# Side-chain changes in a minibinder against a plant LOV domain protein

The target is a putative LOV domain-containing protein from land plants (Embryophyta), possibly one domain of a longer chain.

Target sequence: MENSRIGAGGGGVAETRCKEIAESAVAGVVCSSLMLSLTHIQQSFVLADPKLPDIPIVHASKVFCEITGYSQEEVIGRNCRFLQGPDTDPEAVQKIRESIAGERACTVRILNYRKDKTSFWNHLHLSPVRSATGEVAFYVGVQLAMDVVDSAGDENVGMTPYMKQLGAVGAVKVAVRSLQGSGLRRSFKKNSEE

Starting binder, 79 residues: SSEFARLRVERASIQQQMAELAKFWRRFIAKKKKVDKDGSDDDDEELEKDWWYFFIQFFRIRAKYLVWKAKVREARAAQ

Predicted complex (target, then binder):
């Protein structure tokens, strides 16, 4: 279900109008096929915006929400550090800080905590996604939880966590460039009736 | 209250940003149709820059909207 129902209670006409405009802008400015492309990525990832204060999450995948126990509504607007907790290694945190400061990719093993306070080892790949100008547009964080690795009879025999993370970064980049692709162009024309 | 007044101003700003992005997108689609017919490599590069601008603004505005919704919910719960 793409529509969020946050704040939909007995609110006033003004709240309803804002929701309608946001949904119209999404339908009129972003083809549903871009969102479908992002939702088809079967890996845990987030997009964070380095141009906003404290580099907040602006998108979280369904798998991310399933693994962490948080809803997208609960994570949007927050920096990913909320996943850290009492036993998280400060050296792993420092590596992430250094990578962001240097605008470089990194891979770290970091202890994270679900909403229910259980911990899991997160093999995190953090990577800048650069725009055509070379400027970092987003950071993508791809998470591979060690307690849920490859339980589905993986057809990609021998694929390492690193290769799976690179695949997710690549899939995000393909989704981001989908407006230039042939298949998405057809879908986009039908959905951009505004 | 002053909190709800601030929230209404924030909502109006988000609404305007959404409207401006919708206008940008319509211009982008028109430009892309022309480039698809008769474009050059330089035109493709310009389209990619415009697409990145759109993509970035879309997620920023969406995030602002979702945060604003949460603020409204919290403000109503505090009444």
């Amino acid at each position: 279900m793409e529509n969020s129902r946050i704040g939909a209670g007995g609110g006033g006409v003004a709240e309803t109008r804002c929701k309608e405009i946001a949904e119209s802008a999404v339908a009129g400015v972003v083809c549903s096929s871009l969102m479908l492309s992002l939702t088809h990525i079967q890996q845990s990832f987030v997009l964070a915006d380095p141009k906003l204060p404290d580099i907040p999450i602006v998108h979280a995948s369904k798998v991310f929400c399933e693994i962490t126990g948080y809803s997208q509504e609960e994570v949007i607007g927050r920096n990913c550090r909320f996943l850290q907790g009492p036993d998280t290694d400060p050296e792993a945190v420092q590596k992430i800080r250094e990578s962001i400061a240097g605008e470089r990719a990194c891979t770290v093993r970091i202890l994270n905590y679900r909403k229910d306070k259980t911990s899991f080892w997160n093999h995190l790949h953090l990577s800048p996604v650069r725009s055509a100008t070379g400027e970092v547009a987003f950071y993508v964080g791809v998470q591979l939880a060690m307690d849920v690795v490859d339980s589905a009879g993986d057809e990609n025999v021998g694929m390492t966590p690193y290769m799976k993370q690179l695949g997710a970064v690549g899939a995000v980049k393909v989704a981001v460039r989908s407006l230039q692709g042939s298949g998405l162009r057809r879908s986009f024309k039908k959905n951009s009736e505004e | 209250s002053s909190e709800f007044a601030r929230l209404r101003v924030e909502r109006a700003s988000i609404q305007q940003q959404m409207a401006e992005l919708a206008k940008f997108w319509r211009r982008f689609i028109a430009k892309k149709k022309k480039v698809d017919k008769d474009g050059s490599d330089d035109d493709d590069e310009e389209l990619e820059k415009d697409w990145w601008y759109f993509f970035i603004q879309f997620f920023r505005i969406r995030a602002k909207y979702l945060v604003w919704k949460a603020k409204v919910r919290e403000a109503r719960a505090a009444q």

The site has a hydrophobic center, formed by target helix residues V30, L34, M35, L38 and V176 and strand residues V58, A137 and F138. Around it lie loops carrying D49, I76 and L179, and the acidic helix residues E23 and E73. The starting binder meets this surface mainly through its second helix, with some contact from the first.

All structures and binding outcomes described here come from computation, and none has been measured. Each variant is built on the best design so far, called the current lead, and compared with it.

## L66Q

The mutation L66Q, in helix 2, is predicted to be tolerated. Glutamine rests against target I76 as leucine does, although binder R60 loses its packing against target D49. The contact with I76 apparently does not require a fully hydrophobic side chain. With nothing gained, the starting design remains the current lead.

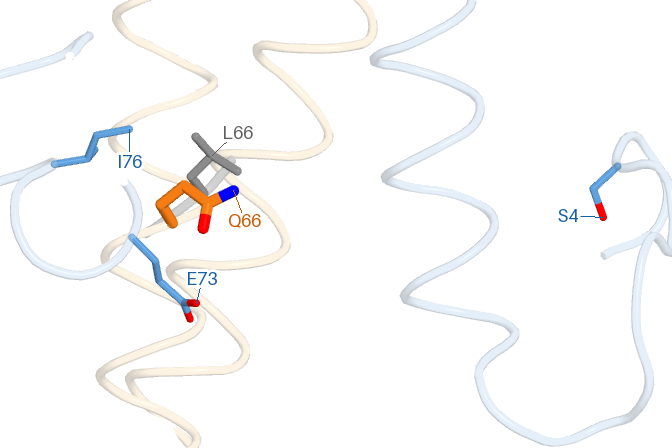
L66Q is shown with the old side chain in gray, the new one in orange, and target residues S4, E73 and I76 in blue. In every panel, a dashed line is a polar contact in that particular model; the text follows the consensus of the predictions, so the two can differ.

## W51F

The calculation disfavors W51F, also in helix 2. Tryptophan lies against target L179, whereas the variant cannot be placed reliably, so its contacts are unknown. Phenylalanine keeps an aromatic ring but lacks the breadth and NH group of the indole, and either loss could matter. W51 stays.

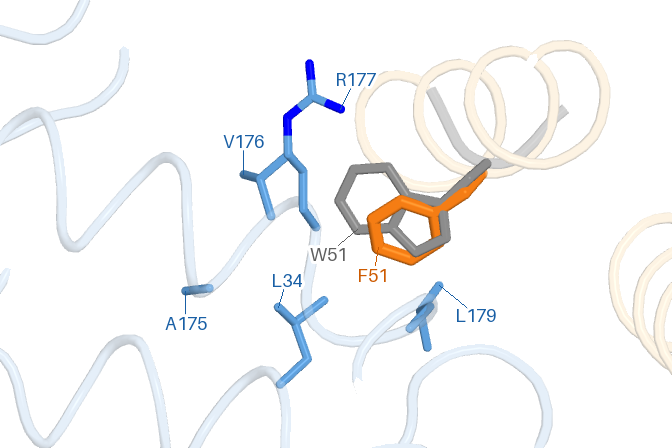
W51F is overlaid on the earlier design's pose, near target L34, V176 and L179.

## I56L and R60N

Together, the helix 2 mutations I56L and R60N are expected to hurt. In the current lead, I56 sits against target A137 and F138, while R60 contacts target L52 and forms a salt bridge with D49. The variant has no dependable binding geometry. Leucine changes the branching at a hydrophobic contact, and asparagine removes both reach and charge, but their effects cannot be separated. Neither is kept.

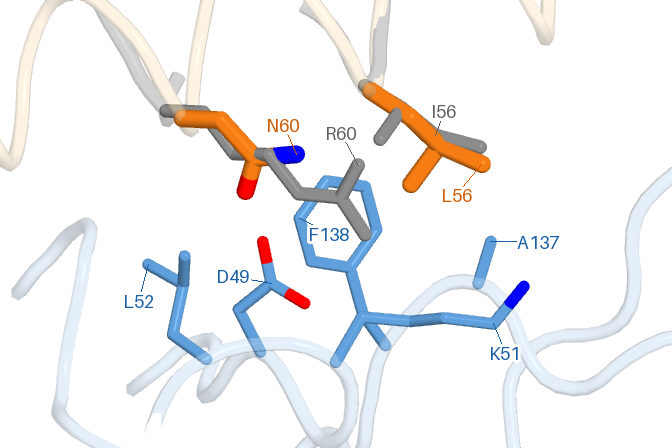
I56L and R60N are laid onto the earlier design's pose, with target D49, L52, A137 and F138.

## A70R

A70R, toward the end of helix 2, is predicted to be strongly advantageous. Alanine has no consistent target contact, while arginine hydrogen-bonds to the backbone of target E73 and I76. Binder R60 loses its packing against target D49.

Arginine is long and carries donors suited to exposed carbonyl oxygens, so it plausibly extends the interface to a surface that alanine cannot reach. This comparison alone does not distinguish the hydrogen bonds from other effects of a longer side chain. The variant becomes the current lead.

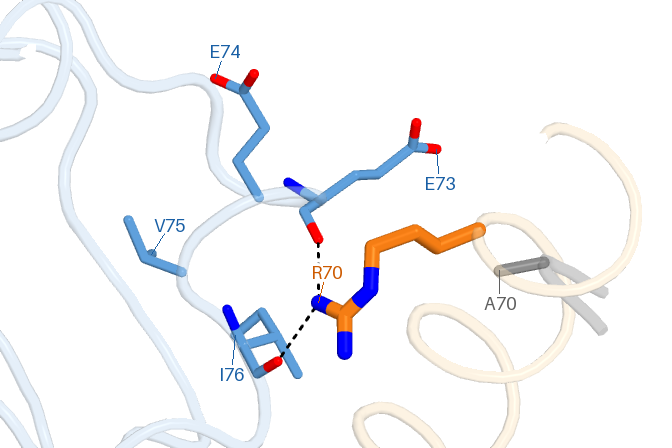
A70R appears beside target E73, E74, V75 and I76.

## W25F

In helix 1, W25F is computed to be neutral. Either ring contacts target V30, but the binder shifts. Binder W51 and W52 lose their packing against target V176 and pick up V30 and Q180, respectively, while binder F59 loses target L34. These gains and losses may roughly cancel, and the mutation is not carried forward.

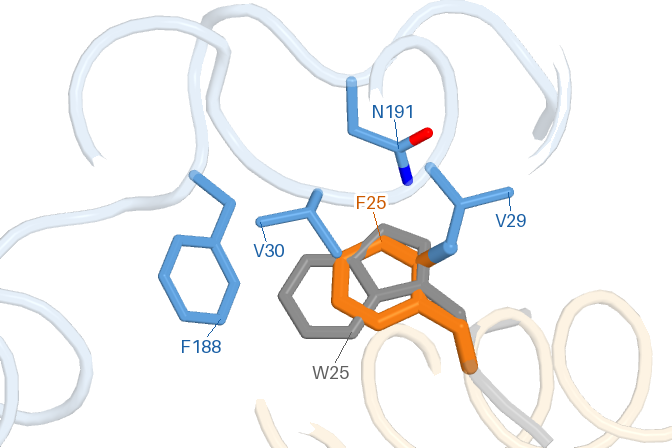
W25F is shown near target V29, V30 and F188, with the old binder laid onto the new pose.

## K69N

K69N, in helix 2, is expected neither to help nor to hurt. Lysine's salt bridge with target E73 gives way to a glancing contact. Elsewhere, binder K32 gains a hydrogen bond to the backbone of target G183, and both K32 and W51 meet target L184. The bridge may be worth little, or the new contacts may compensate. The current lead keeps K69.

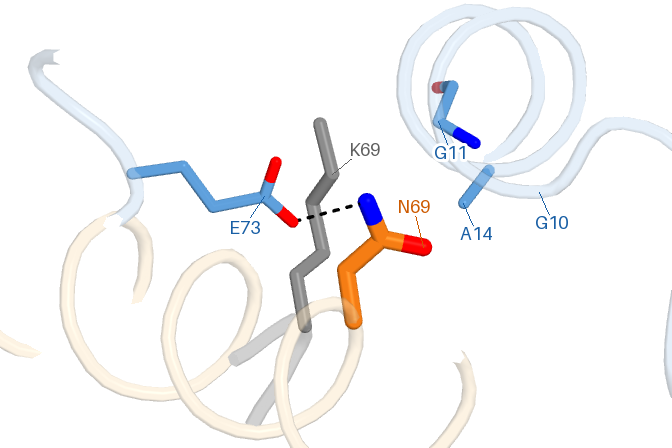
K69N is drawn with target G10, G11, A14 and E73.

## F59W

F59W, in the middle of helix 2, is predicted to be severely damaging. Phenylalanine nestles among target L34, L38, V58, H59 and F138, where a helix meets the strands. With tryptophan, the calculation finds no trustworthy placement for the binder. A likely explanation is that this enclosed pocket cannot accept the larger ring system. F59 is retained.

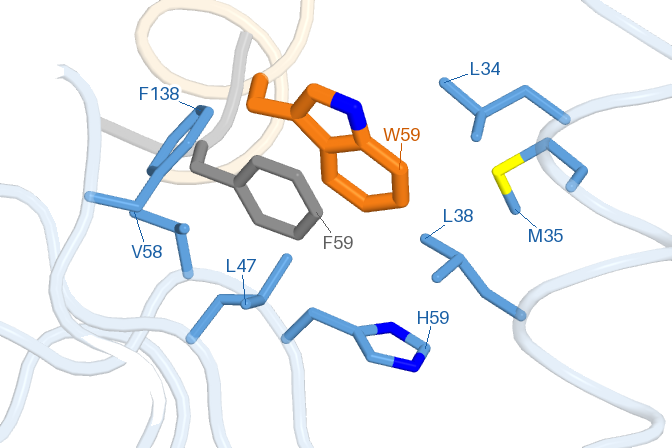
F59W is shown among target L34, M35, L38, L47, V58, H59 and F138.

## W25L and D44E

The combination of W25L in helix 1 and D44E in helix 2 is favored by the calculation. Before the change, W25 lies against target V30, and D44 grazes target G183, L184 and S187. Neither new residue holds a steady contact. Instead the binder shifts, bringing its F28 and K32 against target L184 and its I29 against target F188, while binder W51 loses its packing with target V176.

A smaller, nonaromatic residue at position 25 may let helix 1 settle differently, but this variant does not isolate either mutation. Both pass into the current lead.

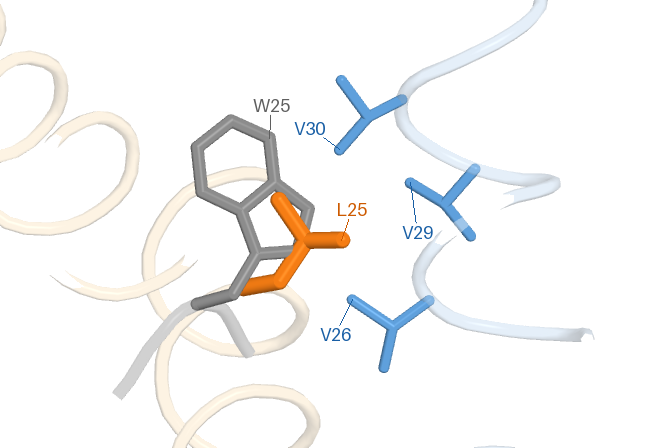
W25L appears with target V26, V29 and V30.

## F55V

F55V, in helix 2, is computed to be highly favorable. Phenylalanine contacts target L34, F138 and V176, and valine keeps only F138. As the binder shifts, its W52 gains target F138 and its F54 gains target C31. Binder K32 also escapes the like charge of target R185, while binder F28 and W51 lose target L184 and Q180, respectively.

The bulky ring may hold neighboring side chains away from their best positions. A residue can thus touch less of the target while the predicted interface improves as a whole. V55 joins the current lead.

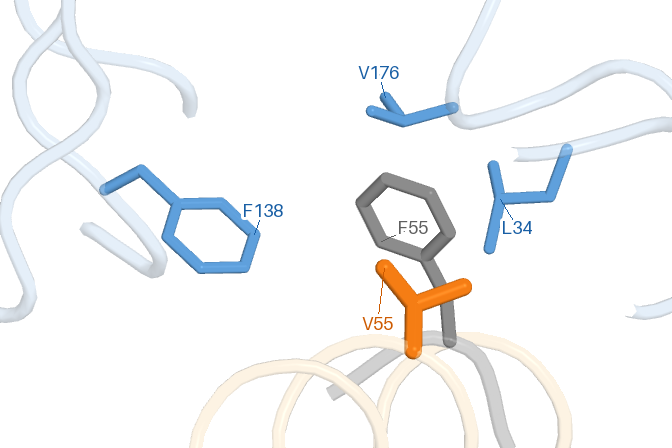
F55V is shown against target L34, F138 and V176.

## I29L and D36E

The helix 1 pair I29L and D36E is predicted to be tolerated. Leucine turns isoleucine's faint contact with target V26 and V30 into proper packing, and glutamate reaches target F188 where aspartate has no regular partner. The added contacts bring no clear advantage, for reasons that are not apparent, and neither mutation is kept.

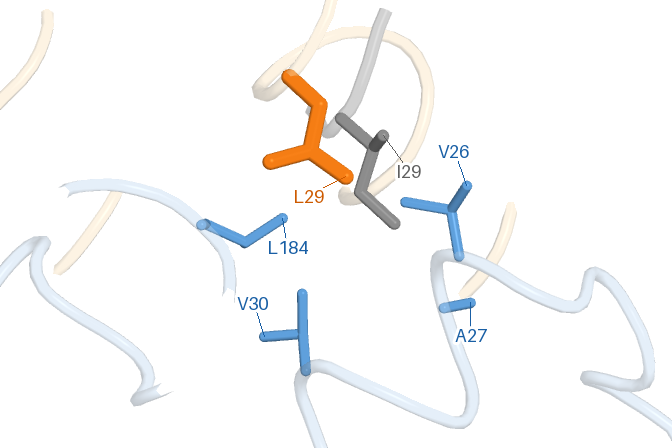
I29L is drawn near target V26, A27, V30 and L184.

## R26K and D36E

Pairing R26K with D36E, again in helix 1, makes little computed difference. Arginine packs and forms a salt bridge with target E23, whereas lysine makes no lasting contact. Position 36 goes from no steady contact to brushing target G183. The E23 bridge seems dispensable, and the current lead is unchanged.

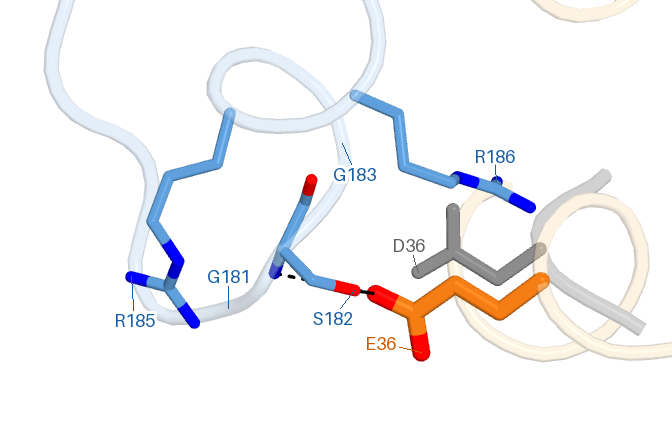
D36E appears beside target G181, S182, G183, R185 and R186.

## K33Q

The calculation is indifferent to K33Q. Neither lysine nor glutamine engages the target consistently from this helix 1 position, so exchanging one long polar side chain for another probably leaves the interface alone. K33 stays.

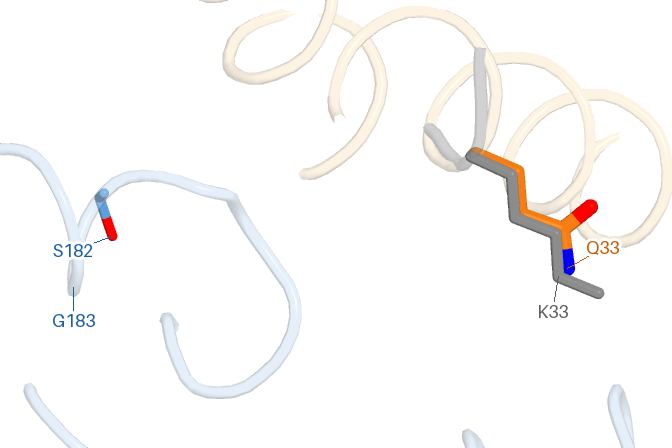
K33Q is shown with target S182 and G183.

## E44Q

In helix 2, E44Q is predicted to be tolerated. In the current lead, glutamate now lies against target K189 and forms a salt bridge, and glutamine loses both interactions. Ion pairs at an interface edge compete with water, which may explain the small effect. The mutation is not adopted.

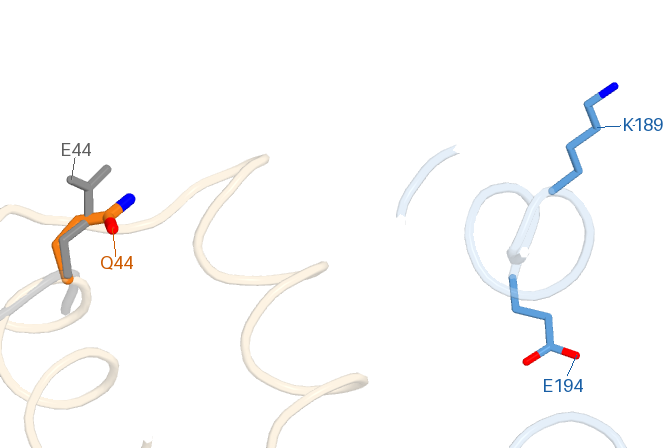
E44Q is drawn with target K189 and E194.

## R26E

The charge reversal R26E, in helix 1, is computed to be neutral. Arginine's packing and salt bridge with target E23 are replaced by a hydrogen bond to target S24. Along with the lysine variant, this suggests that position 26 accepts long polar residues of either charge. The current lead keeps R26.

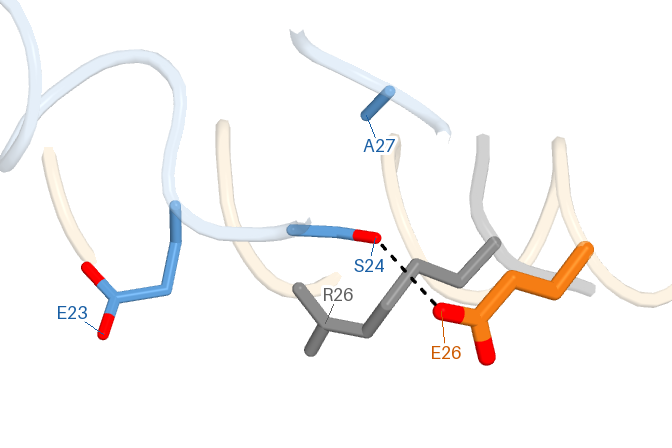
R26E appears near target E23, S24 and A27.

## E44D

E44D, which restores the starting residue, is expected to have little effect. The shorter aspartate loses the salt bridge with target K189 and only skims F188 and K189. Position 44 therefore seems permissive. This hints that W25L matters more in the earlier pair, although the binder has since acquired V55 and shifted. E44 remains.

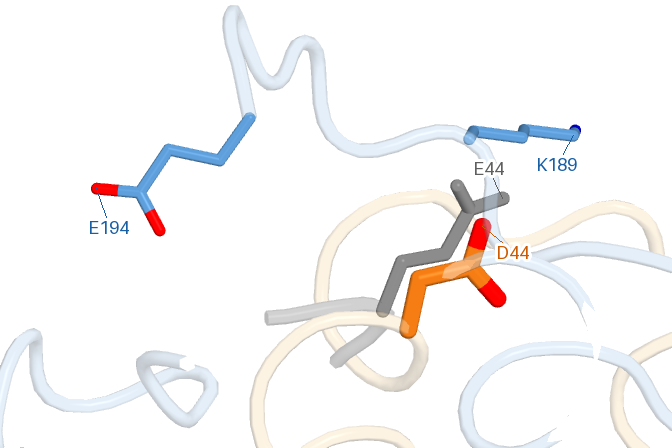
E44D is shown beside target K189 and E194.

## R70E

R70E, in helix 2, is neither favored nor disfavored by the calculation. The hydrogen bonds to the backbone of target E73 and I76 disappear, leaving a marginal contact with E73, and binder R73 loses its salt bridge to target E73.

Those hydrogen bonds are therefore an incomplete explanation for the large gain from A70R. Perhaps either long polar residue serves better than alanine, or the intervening mutations reduce reliance on this end of the helix. The contacts do not settle the question, and R70 stays.

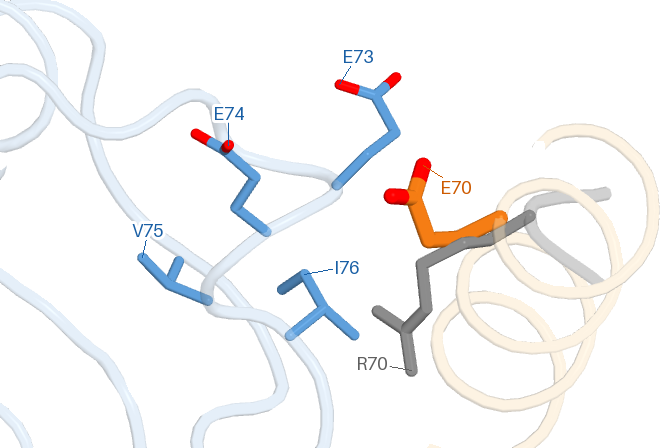
R70E is drawn with target E73, E74, V75 and I76.

## The final design: W25L, D44E, F55V and A70R

The best design is the current lead established by F55V. The calculation strongly favors it over the start and models its interface with confidence.

Final sequence: SSEFARLRVERASIQQQMAELAKFLRRFIAKKKKVDKDGSDDDEEELEKDWWYFVIQFFRIRAKYLVWKRKVREARAAQ

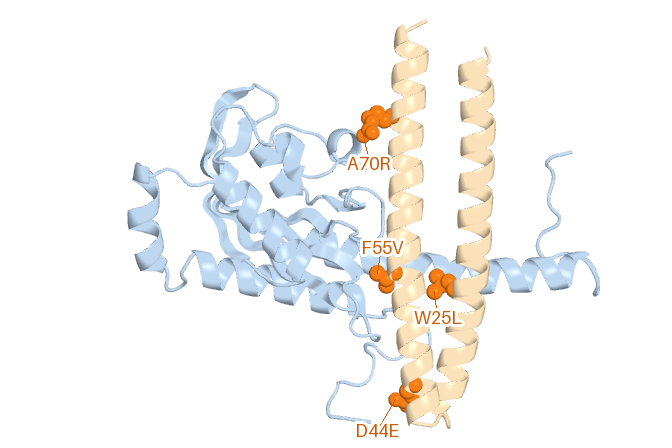
The whole final complex is shown with the target in pale blue, the binder in pale orange, and the side chains that differ from the start as orange spheres.

## What the predictions favor against this target

The predictions favor a helix whose hydrophobic face is matched in size to the site. Binder F59 fills the pocket around target L38, V58 and F138, W51 lies against target V30 and L179, and the small V55 sits between them. Binder W52 and F58 also make broad contacts, though no variant tests them. Keeping I56 against target A137 and F138, and R60 opposite target D49, is favored on evidence that covers only the pair.

At the margins, leucine appears to suit position 25, where it ends up against target A27 and V30. Position 70 favors arginine over alanine, although glutamate does about as well in the final background. Binder positions 26, 33, 44, 66 and 69 accept the polar replacements tried, and the peripheral salt bridges seem individually expendable.

The changes to avoid are enlarging F59 to tryptophan, reducing W51 to phenylalanine, restoring phenylalanine at position 55, and combining I56L with R60N. Overall, predicted binding is more sensitive to fit in the hydrophobic center than to charge around its edge.